# Side-chain replacements in a nanobody directed at a bacterial PIN domain protein

The target was a bacterial PIN domain protein.

Target sequence: MKILVDANIALDVLLQRQSFYVSATKVLGLSKGGIELFISASTITDIYYIVRRGLKSKETAIALLKNLLTSVDIAAVTGSEIRQAIDLEWSDFEDAVQYATGENIAVDYIVTRNTSDYTSAALPVVTPDELLGIIISNA

Starting nanobody, numbered sequentially along the chain: EVQLVESGGGLVQAGGSLRLFCAASGFTFRDYVIAWLRQAPGKRREWVALINEEGNPSYADSVKDRFTISRDNAKNTVSLQMNSLKPEDTAIYFCARHESPYSALWGQGTQVTVSS

Folding the sequences together gives this model.
């Protein structure tokens, strides 16, 4: 099973965001059971920027990214994904890039807190708790 | 000993309602993600509804707006209110506690049969 993880799921863990941290930690913990977690390369740069700004420490941001990458793999974002995203003409271009990335590596799910951002997607888009329901059904 | 016991299953006509209960012994529901799942004959198990540690519910699309999951911490129970039942809702319904990372503690299930 391959899962593309939205930036906010990762940020919920790294910044310990109240109300979201527990669910997001369960999503990242799925890597220990052989589920392949991916974050797109463009999302990794966004996470670095947000964490560095939020915690005001380059060293802390890098350390948190290193720890994140023990649980997730980076999905490449190339000209192919960008051209696909342009052709989708979604109102949120960055979401279109994430969708194209997920399609090109054949993910089974995109996990995000806000599934309404992906209403035009053919790929299944689920919340952390919906994903957990799916994992429980396979247990 | 830690156990989950489902109850409230039965035969009901299409359009009817039924309420399922899951009772825990040996642990407190408050601290766990609890799910209802169902399995129809010859089908894979599918999740139906889930309530997280914060009391927030989630539902599968097939039951959204018809089913309501709730938790009663005083009675240490979780319930599933099922309204507007359809023949395709016929299944064995299971209560499950999520075990991190990939296991679940299961109840024995309760049969729900919806006749036309």
């Amino acid at each position: 099973m391959k899962i593309l993880v939205d930036a906010n799921i990762a940020l919920d863990v790294l910044l310990q965001r109240q109300s979201f941290y527990v669910s997001a930690t369960k999503v990242l913990g799925l890597s220990k059971g052989g589920i392949e977690l991916f974050i797109s390369a463009s999302t990794i740069t966004d996470i670095y920027y947000i964490v560095r700004r939020g915690l005001k420490s380059k060293e802390t941001a890098i350390a948190l990214l290193k720890n994140l990458l023990t649980s997730v793999d980076i999905a490449a974002v190339t000209g192919s994904e960008i051209r696909q995203a342009i052709d989708l003409e979604w109102s949120d271009f960055e979401d279109a890039v994430q969708y194209a990335t997920g399609e090109n590596i054949a993910v089974d799910y995109i996990v995000t807190r806000n599934t309404s951002d992906y209403t035009s997607a053919a790929l299944p888009v689920v919340t952390p708790d919906e994903l957990l329901g799916i994992i429980i059904s396979n247990a | 000993e830690v156990q989950l016991v489902e109850s409230g299953g039965g035969l009901v006509q299409a359009g009817g309602s039924l309420r399922l209960f899951c009772a825990a012994s040996g642990f407190t529901f408050r601290d766990y993600v609890i799910a209802w799942l169902r399995q129809a004959p010859g089908k894979r198990r599918e999740w139906v509804a889930l309530i997280n540690e914060e009391g927030n519910p989630s539902y599968a699309d097939s039951v959204k707006d018809r089913f309501t999951i709730s938790r009663d911490n005083a009675k240490n129970t979780v319930s599933l209110q099922m309204n507007s039942l359809k023949p395709e809702d016929t299944a064995i319904y299971f209560c499950a506690r999520h075990e991190s990372p990939y296991s679940a503690l299961w109840g024995q299930g309760t049969q729900v049969t919806v006749s036309s």

All structures and binding effects described here were computed, and none was measured.

## 1. Tyr102Arg

Introducing Tyr102Arg into the binder's CDR3 was predicted to improve binding. Tyrosine had hydrogen-bonded to the backbone of target Gly33 and rested against Gly33, Ile35 and Ile135. Arginine kept only the packing on Gly33 and Ile35, while binder Pro101 gained target Lys32. These contacts did not readily explain the gain. The variant became the reference, the best design so far.

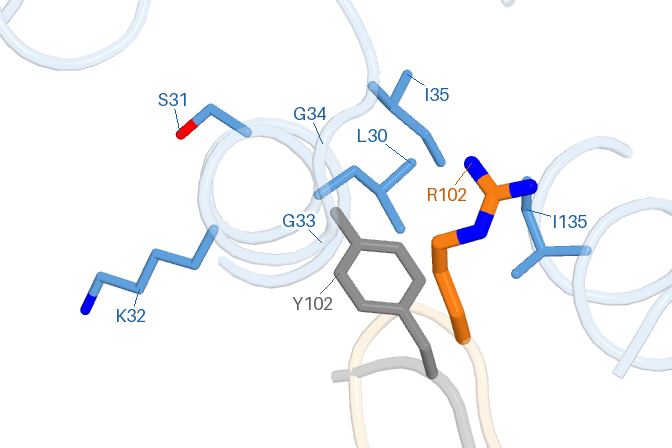
Tyr102Arg near target Gly33, Ile35 and Ile135, with the old side chain gray, the new one orange and target residues blue. The close-ups each come from a single predicted structure, whose polar contacts are dashed; only those that persist from model to model count as bonds in the text.

## 2. Asn56Asp and Pro101Leu

Relative to the reference, Asn56Asp with Pro101Leu made the modelled interaction neither stronger nor weaker. In CDR2, position 56 lost its marginal contact with target Asp129. Leu101 retained target Lys32 and Gly33 but lost Leu30, while binder Arg102 reached Ile135. These small shifts may have offset each other, and neither replacement was kept.

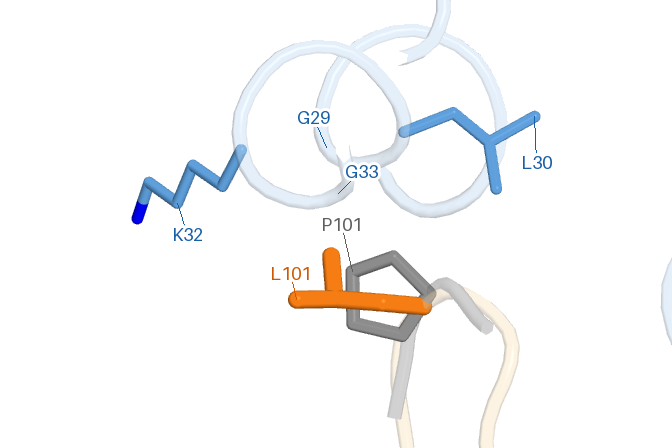
Pro101Leu beside target Leu30, Lys32 and Gly33.

## 3. Pro101Asn and Arg102Tyr

The prediction for Pro101Asn with Arg102Tyr was a setback. Polar Asn101 lost proline's packing on target Leu30, Lys32 and Gly33, although Tyr102 regained Ile135. Either replacement could have been responsible, as tyrosine had already fared worse than arginine.

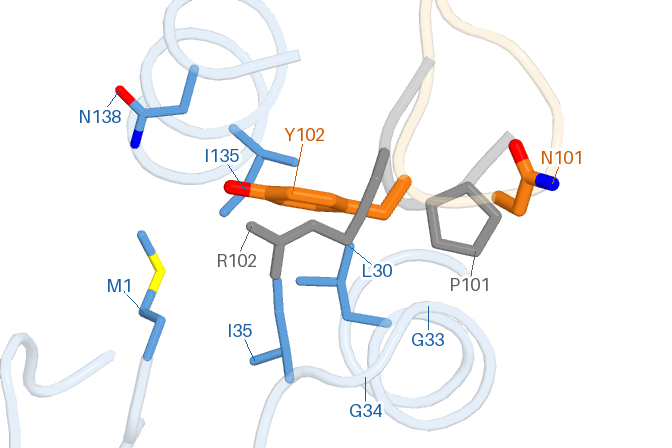
Pro101Asn and Arg102Tyr near target Leu30, Gly33, Ile35 and Ile135.

## 4. Ala104Val

With Ala104Val in CDR3, predicted binding stayed about the same. Valine packed against target Ile136 and Ala139, which alanine had only grazed, but binder Pro101 lost Lys32 and Arg102 lost Ile35. The added nonpolar contact brought no net benefit, and alanine stayed.

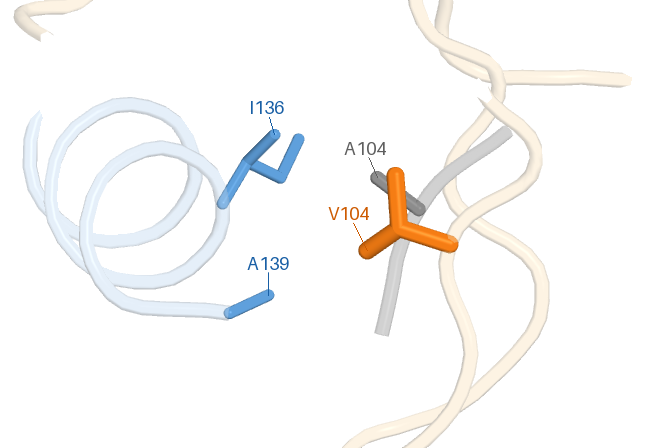
Ala104Val beside target Ile136 and Ala139.

## 5. Asn52Thr and Tyr59Trp

Together, Asn52Thr and Tyr59Trp in CDR2 weakened the modelled interaction. The shorter threonine lost asparagine's hydrogen bond to target Asp129, and tryptophan, like tyrosine, only brushed Glu130. Binder Ser58 took up a hydrogen bond to Asp129 and Glu54 met Val22. However, binder Asp61 approached the like-charged Glu130 and Trp106 lost Ile136, so several changes may have contributed.

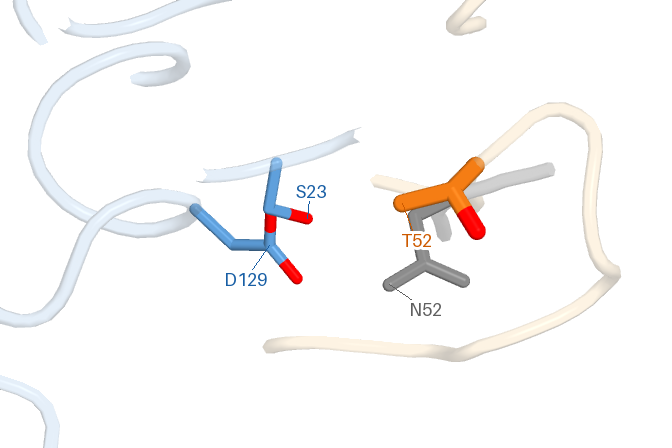
Asn52Thr beside target Ser23 and Asp129.

## 6. Asn56Thr, Arg102Tyr and Ala104Val

The computed result for Asn56Thr, Arg102Tyr and Ala104Val was a step backward. Thr56 had no stable target contact, and Val104 again met Ile136 and Ala139. Tyr102 hydrogen-bonded to the target Gly33 backbone but lost Ile35, while binder Pro101 lost Lys32 and Gly33. Since valine alone had been neutral, tyrosine was a plausible cause.

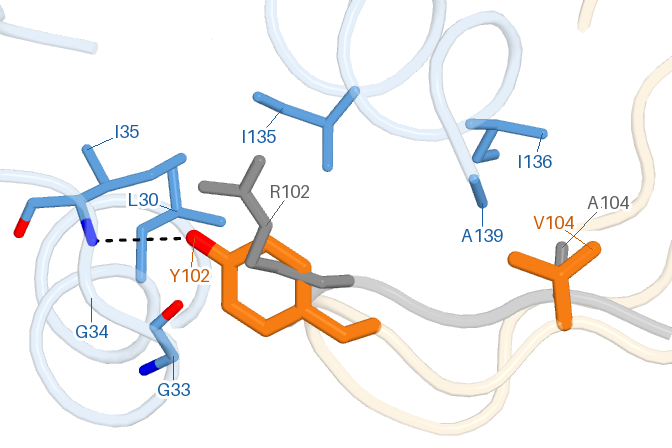
Arg102Tyr and Ala104Val near target Gly33, Ile35, Ile136 and Ala139.

## 7. His98Tyr and Ser103Glu

When His98Tyr and Ser103Glu entered CDR3, predicted binding improved. Tyrosine preserved histidine's packing on target Leu132 and Ile136 and extended to Lys26, whose long aliphatic stem can lie against an aromatic ring. Glu103, like serine, only skimmed Ala139. Binder Pro101 lost Lys32, and Arg102 lost Ile35. The contacts pointed to tyrosine as the likelier contributor, and both replacements entered the reference.

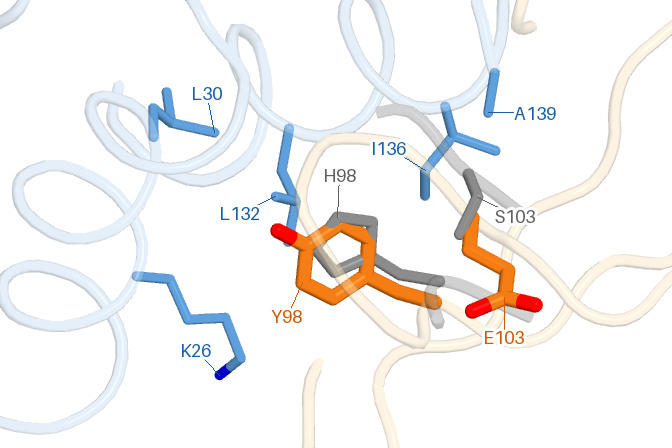
His98Tyr and Ser103Glu near target Lys26, Leu132, Ile136 and Ala139.

## 8. Arg102Thr

Against the new reference, Arg102Thr left the modelled interaction essentially unchanged. Both side chains packed on target Gly33, suggesting that neither arginine's length nor its charge was essential. Arginine was retained.

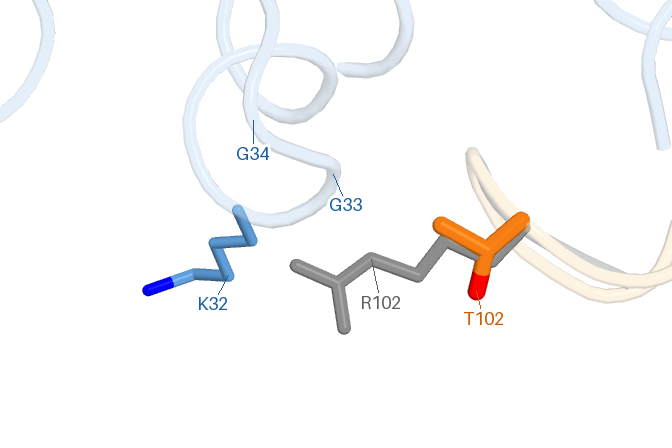
Arg102Thr beside target Lys32, Gly33 and Gly34.

## 9. Asn56Leu and Tyr98Pro

Asn56Leu with Tyr98Pro amounted to a large predicted setback. Leu56 lost the faint contact with target Asp129, while Pro98 held Leu132 and Ile136 but no longer reached Lys26. Proline's short reach and constrained backbone were plausible causes, though its effect was not isolated.

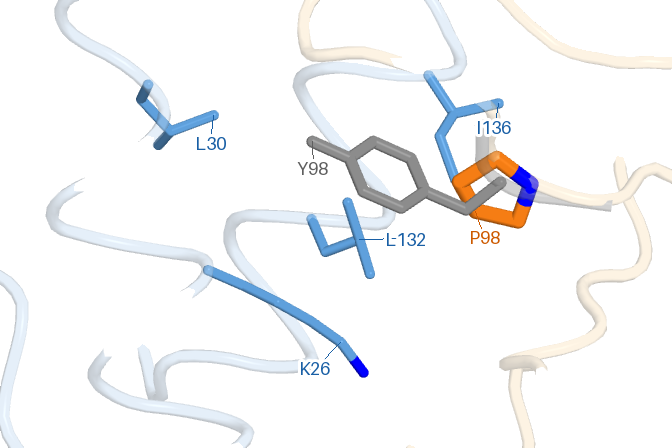
Tyr98Pro among target Lys26, Leu132 and Ile136.

## 10. Tyr98Ala

Introducing Tyr98Ala was predicted to weaken binding sharply. Alanine retained target Ile136 but lost Lys26 and Leu132, and binder Arg102 regaining Ile35 did not compensate. This single replacement established the importance of Tyr98 in the model, probably as a ring bridging helical surfaces of the target.

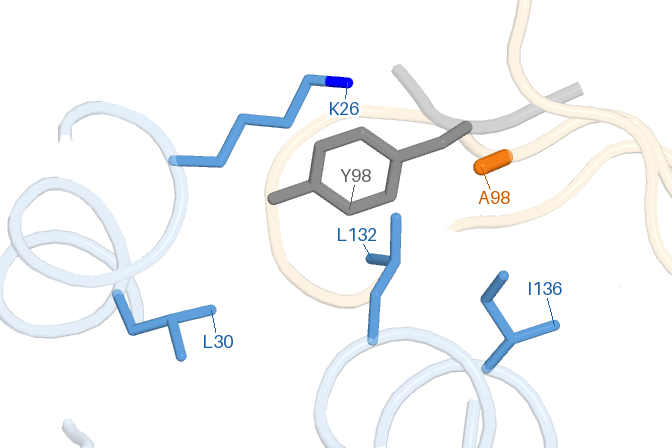
Tyr98Ala among target Lys26, Leu132 and Ile136.

## 11. Leu50Val and Tyr98Ile

Compared with the reference, Leu50Val with Tyr98Ile made the modelled interaction much weaker. In CDR2, leucine had packed on target Asp129 and Leu132, whereas valine only grazed Asp129 and Gly133. Ile98 kept Ile136 alone, suggesting that hydrophobicity could not substitute for reach. Binder Ala104 gained Ile136 and Pro101 lost Gly33. Both replacements withdrew from Leu132, so both may have contributed.

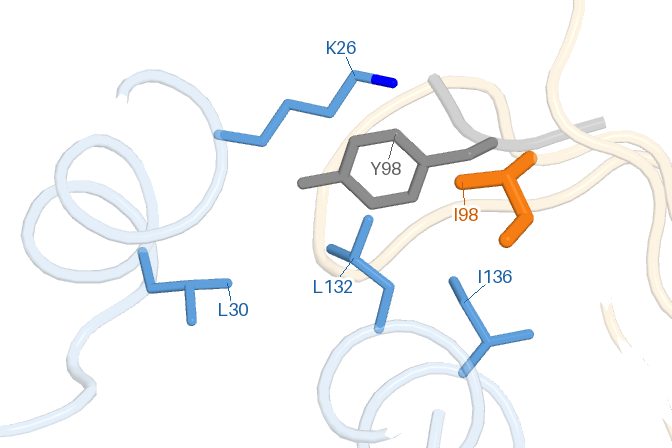
Tyr98Ile among target Lys26, Leu132 and Ile136.

## 12. Leu50Phe and Ser58Gln

For Leu50Phe with Ser58Gln, the prediction was a severe setback. Leu50 had rested on target Asp129 and Leu132, with Ser58 at the fringe of Asp129 and Glu130. The variant could not be placed reliably on the target, so crowding by the larger side chains remained a conjecture.

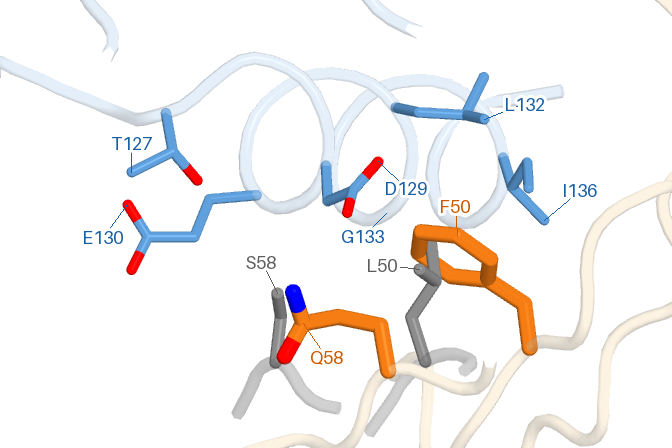
Leu50Phe and Ser58Gln near target Asp129, Glu130, Leu132 and Gly133.

## 13. Leu50Phe and Tyr98Phe

With Leu50Phe and Tyr98Phe, predicted binding fell steeply. Again no dependable complex emerged, leaving the new contacts unknown. Phe98 differed from tyrosine only by the missing hydroxyl, and Phe50 was common to this variant and the last. A rigid ring at position 50 therefore probably fitted poorly against the target helix.

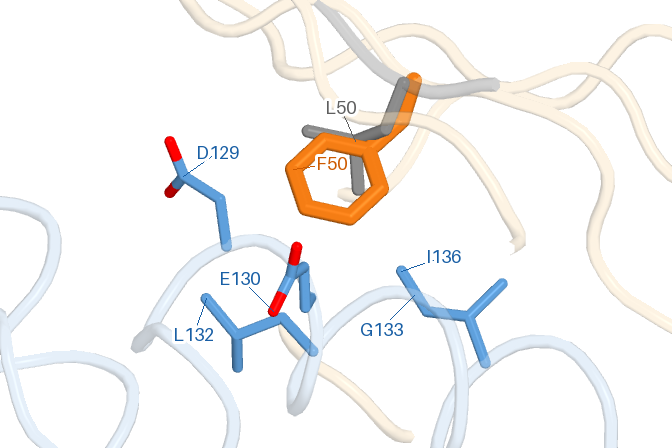
Leu50Phe near target Asp129, Leu132 and Gly133.

## 14. Asn56Thr, Arg102Tyr and Glu103Ser

Relative to the reference, Asn56Thr, Arg102Tyr and Glu103Ser weakened the modelled interaction. Position 56 lost its slight contact with target Asp129, while position 102 still packed on Gly33 and position 103 still brushed Ala139. The contacts explained little, although Tyr102 again accompanied a decline.

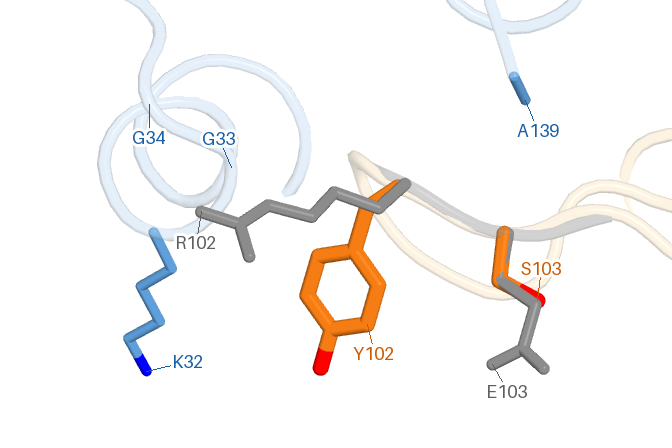
Arg102Tyr and Glu103Ser near target Gly33 and Ala139.

## 15. Glu53Met and Arg102Ser

Glu53Met with Arg102Ser was a major predicted setback. The binding arrangement became too uncertain to assign contacts. Glu53 in CDR2 had formed a salt bridge with target Lys26, which uncharged methionine could not supply, and Arg102 had lain against Gly33. Because position 102 had tolerated the small threonine, loss of the salt bridge was the likelier cause.

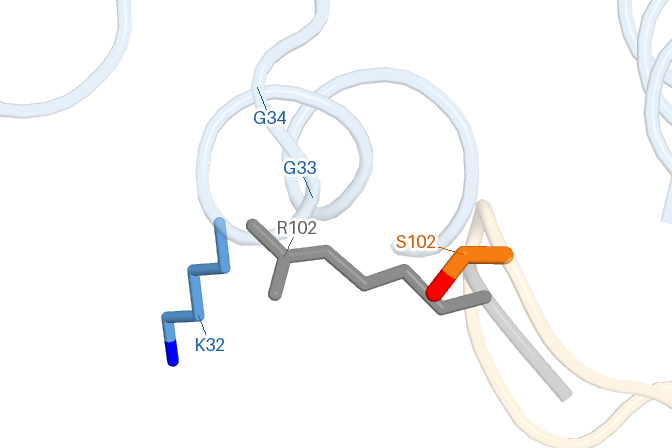
Arg102Ser beside target Lys32, Gly33 and Gly34.

## 16. Val33Phe, Asn56Thr and Pro57Ile

When Val33Phe, Asn56Thr and Pro57Ile were introduced, binding was predicted to improve. In CDR1, valine had touched target Lys26, whereas phenylalanine spread across Asp129, Leu132 and Ile136. Thr56 remained marginal to Asp129, and position 57 had no stable contact before or after. Binder Leu50 exchanged Leu132 for Gly133, Glu53 gained Val22, and Arg45 gained a hydrogen bond to the Ser137 backbone. Broader coverage by Phe33 was the most plausible explanation, though untested alone. All three replacements were kept.

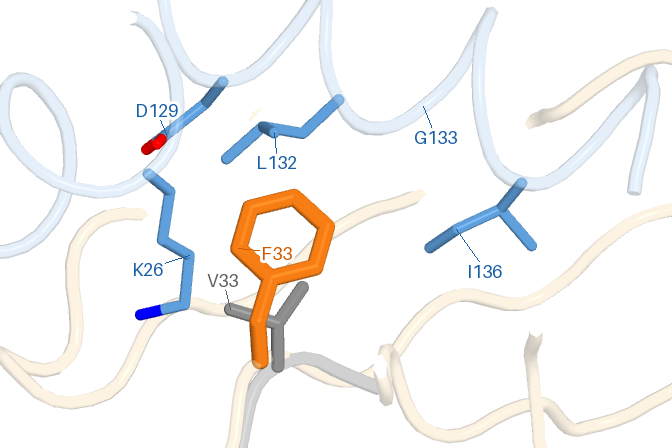
Val33Phe among target Lys26, Asp129, Leu132 and Ile136.

## The resulting design and the target's preferences

Variant 16 was the best overall, with a confidently modelled interface and a large predicted improvement over the start. It carried Val33Phe, Asn56Thr, Pro57Ile, His98Tyr, Tyr102Arg and Ser103Glu.

Final sequence: EVQLVESGGGLVQAGGSLRLFCAASGFTFRDYFIAWLRQAPGKRREWVALINEEGTISYADSVKDRFTISRDNAKNTVSLQMNSLKPEDTAIYFCARYESPREALWGQGTQVTVSS

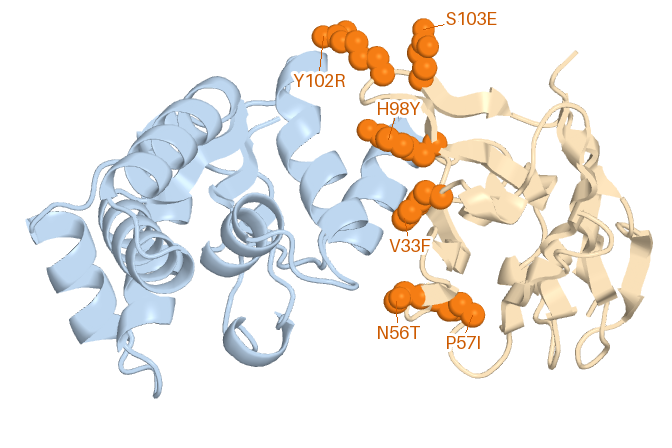
The final complex, with the target pale blue, the binder pale orange and side chains differing from the start as orange spheres.

The predictions favored broad coverage of the target's C-terminal helix, especially Leu132 and Ile136. Binder Tyr98, which also reached Lys26, had the clearest support, and Phe33 appeared to complement it. The framework residues Leu37, Trp47 and Trp106 packed along the same helix, and Arg45 bonded to the backbone of target Ser137 and Ala139, although none of these was varied.

Around this core, the models favored a medium-sized aliphatic residue at binder position 50, Asn52 as a hydrogen-bond donor to target Asp129, and an acidic residue at 53 opposite Lys26, each inferred from combined replacements. Near target Gly33, they accepted proline or leucine at 101 and arginine or threonine at 102. Extra bulk at 104 brought no benefit.

The predictions argued against smaller, nonaromatic residues at 98 and tyrosine at 102 and, less directly, against valine or phenylalanine at 50, asparagine at 101, and giving up the polar pairings at 52 and 53.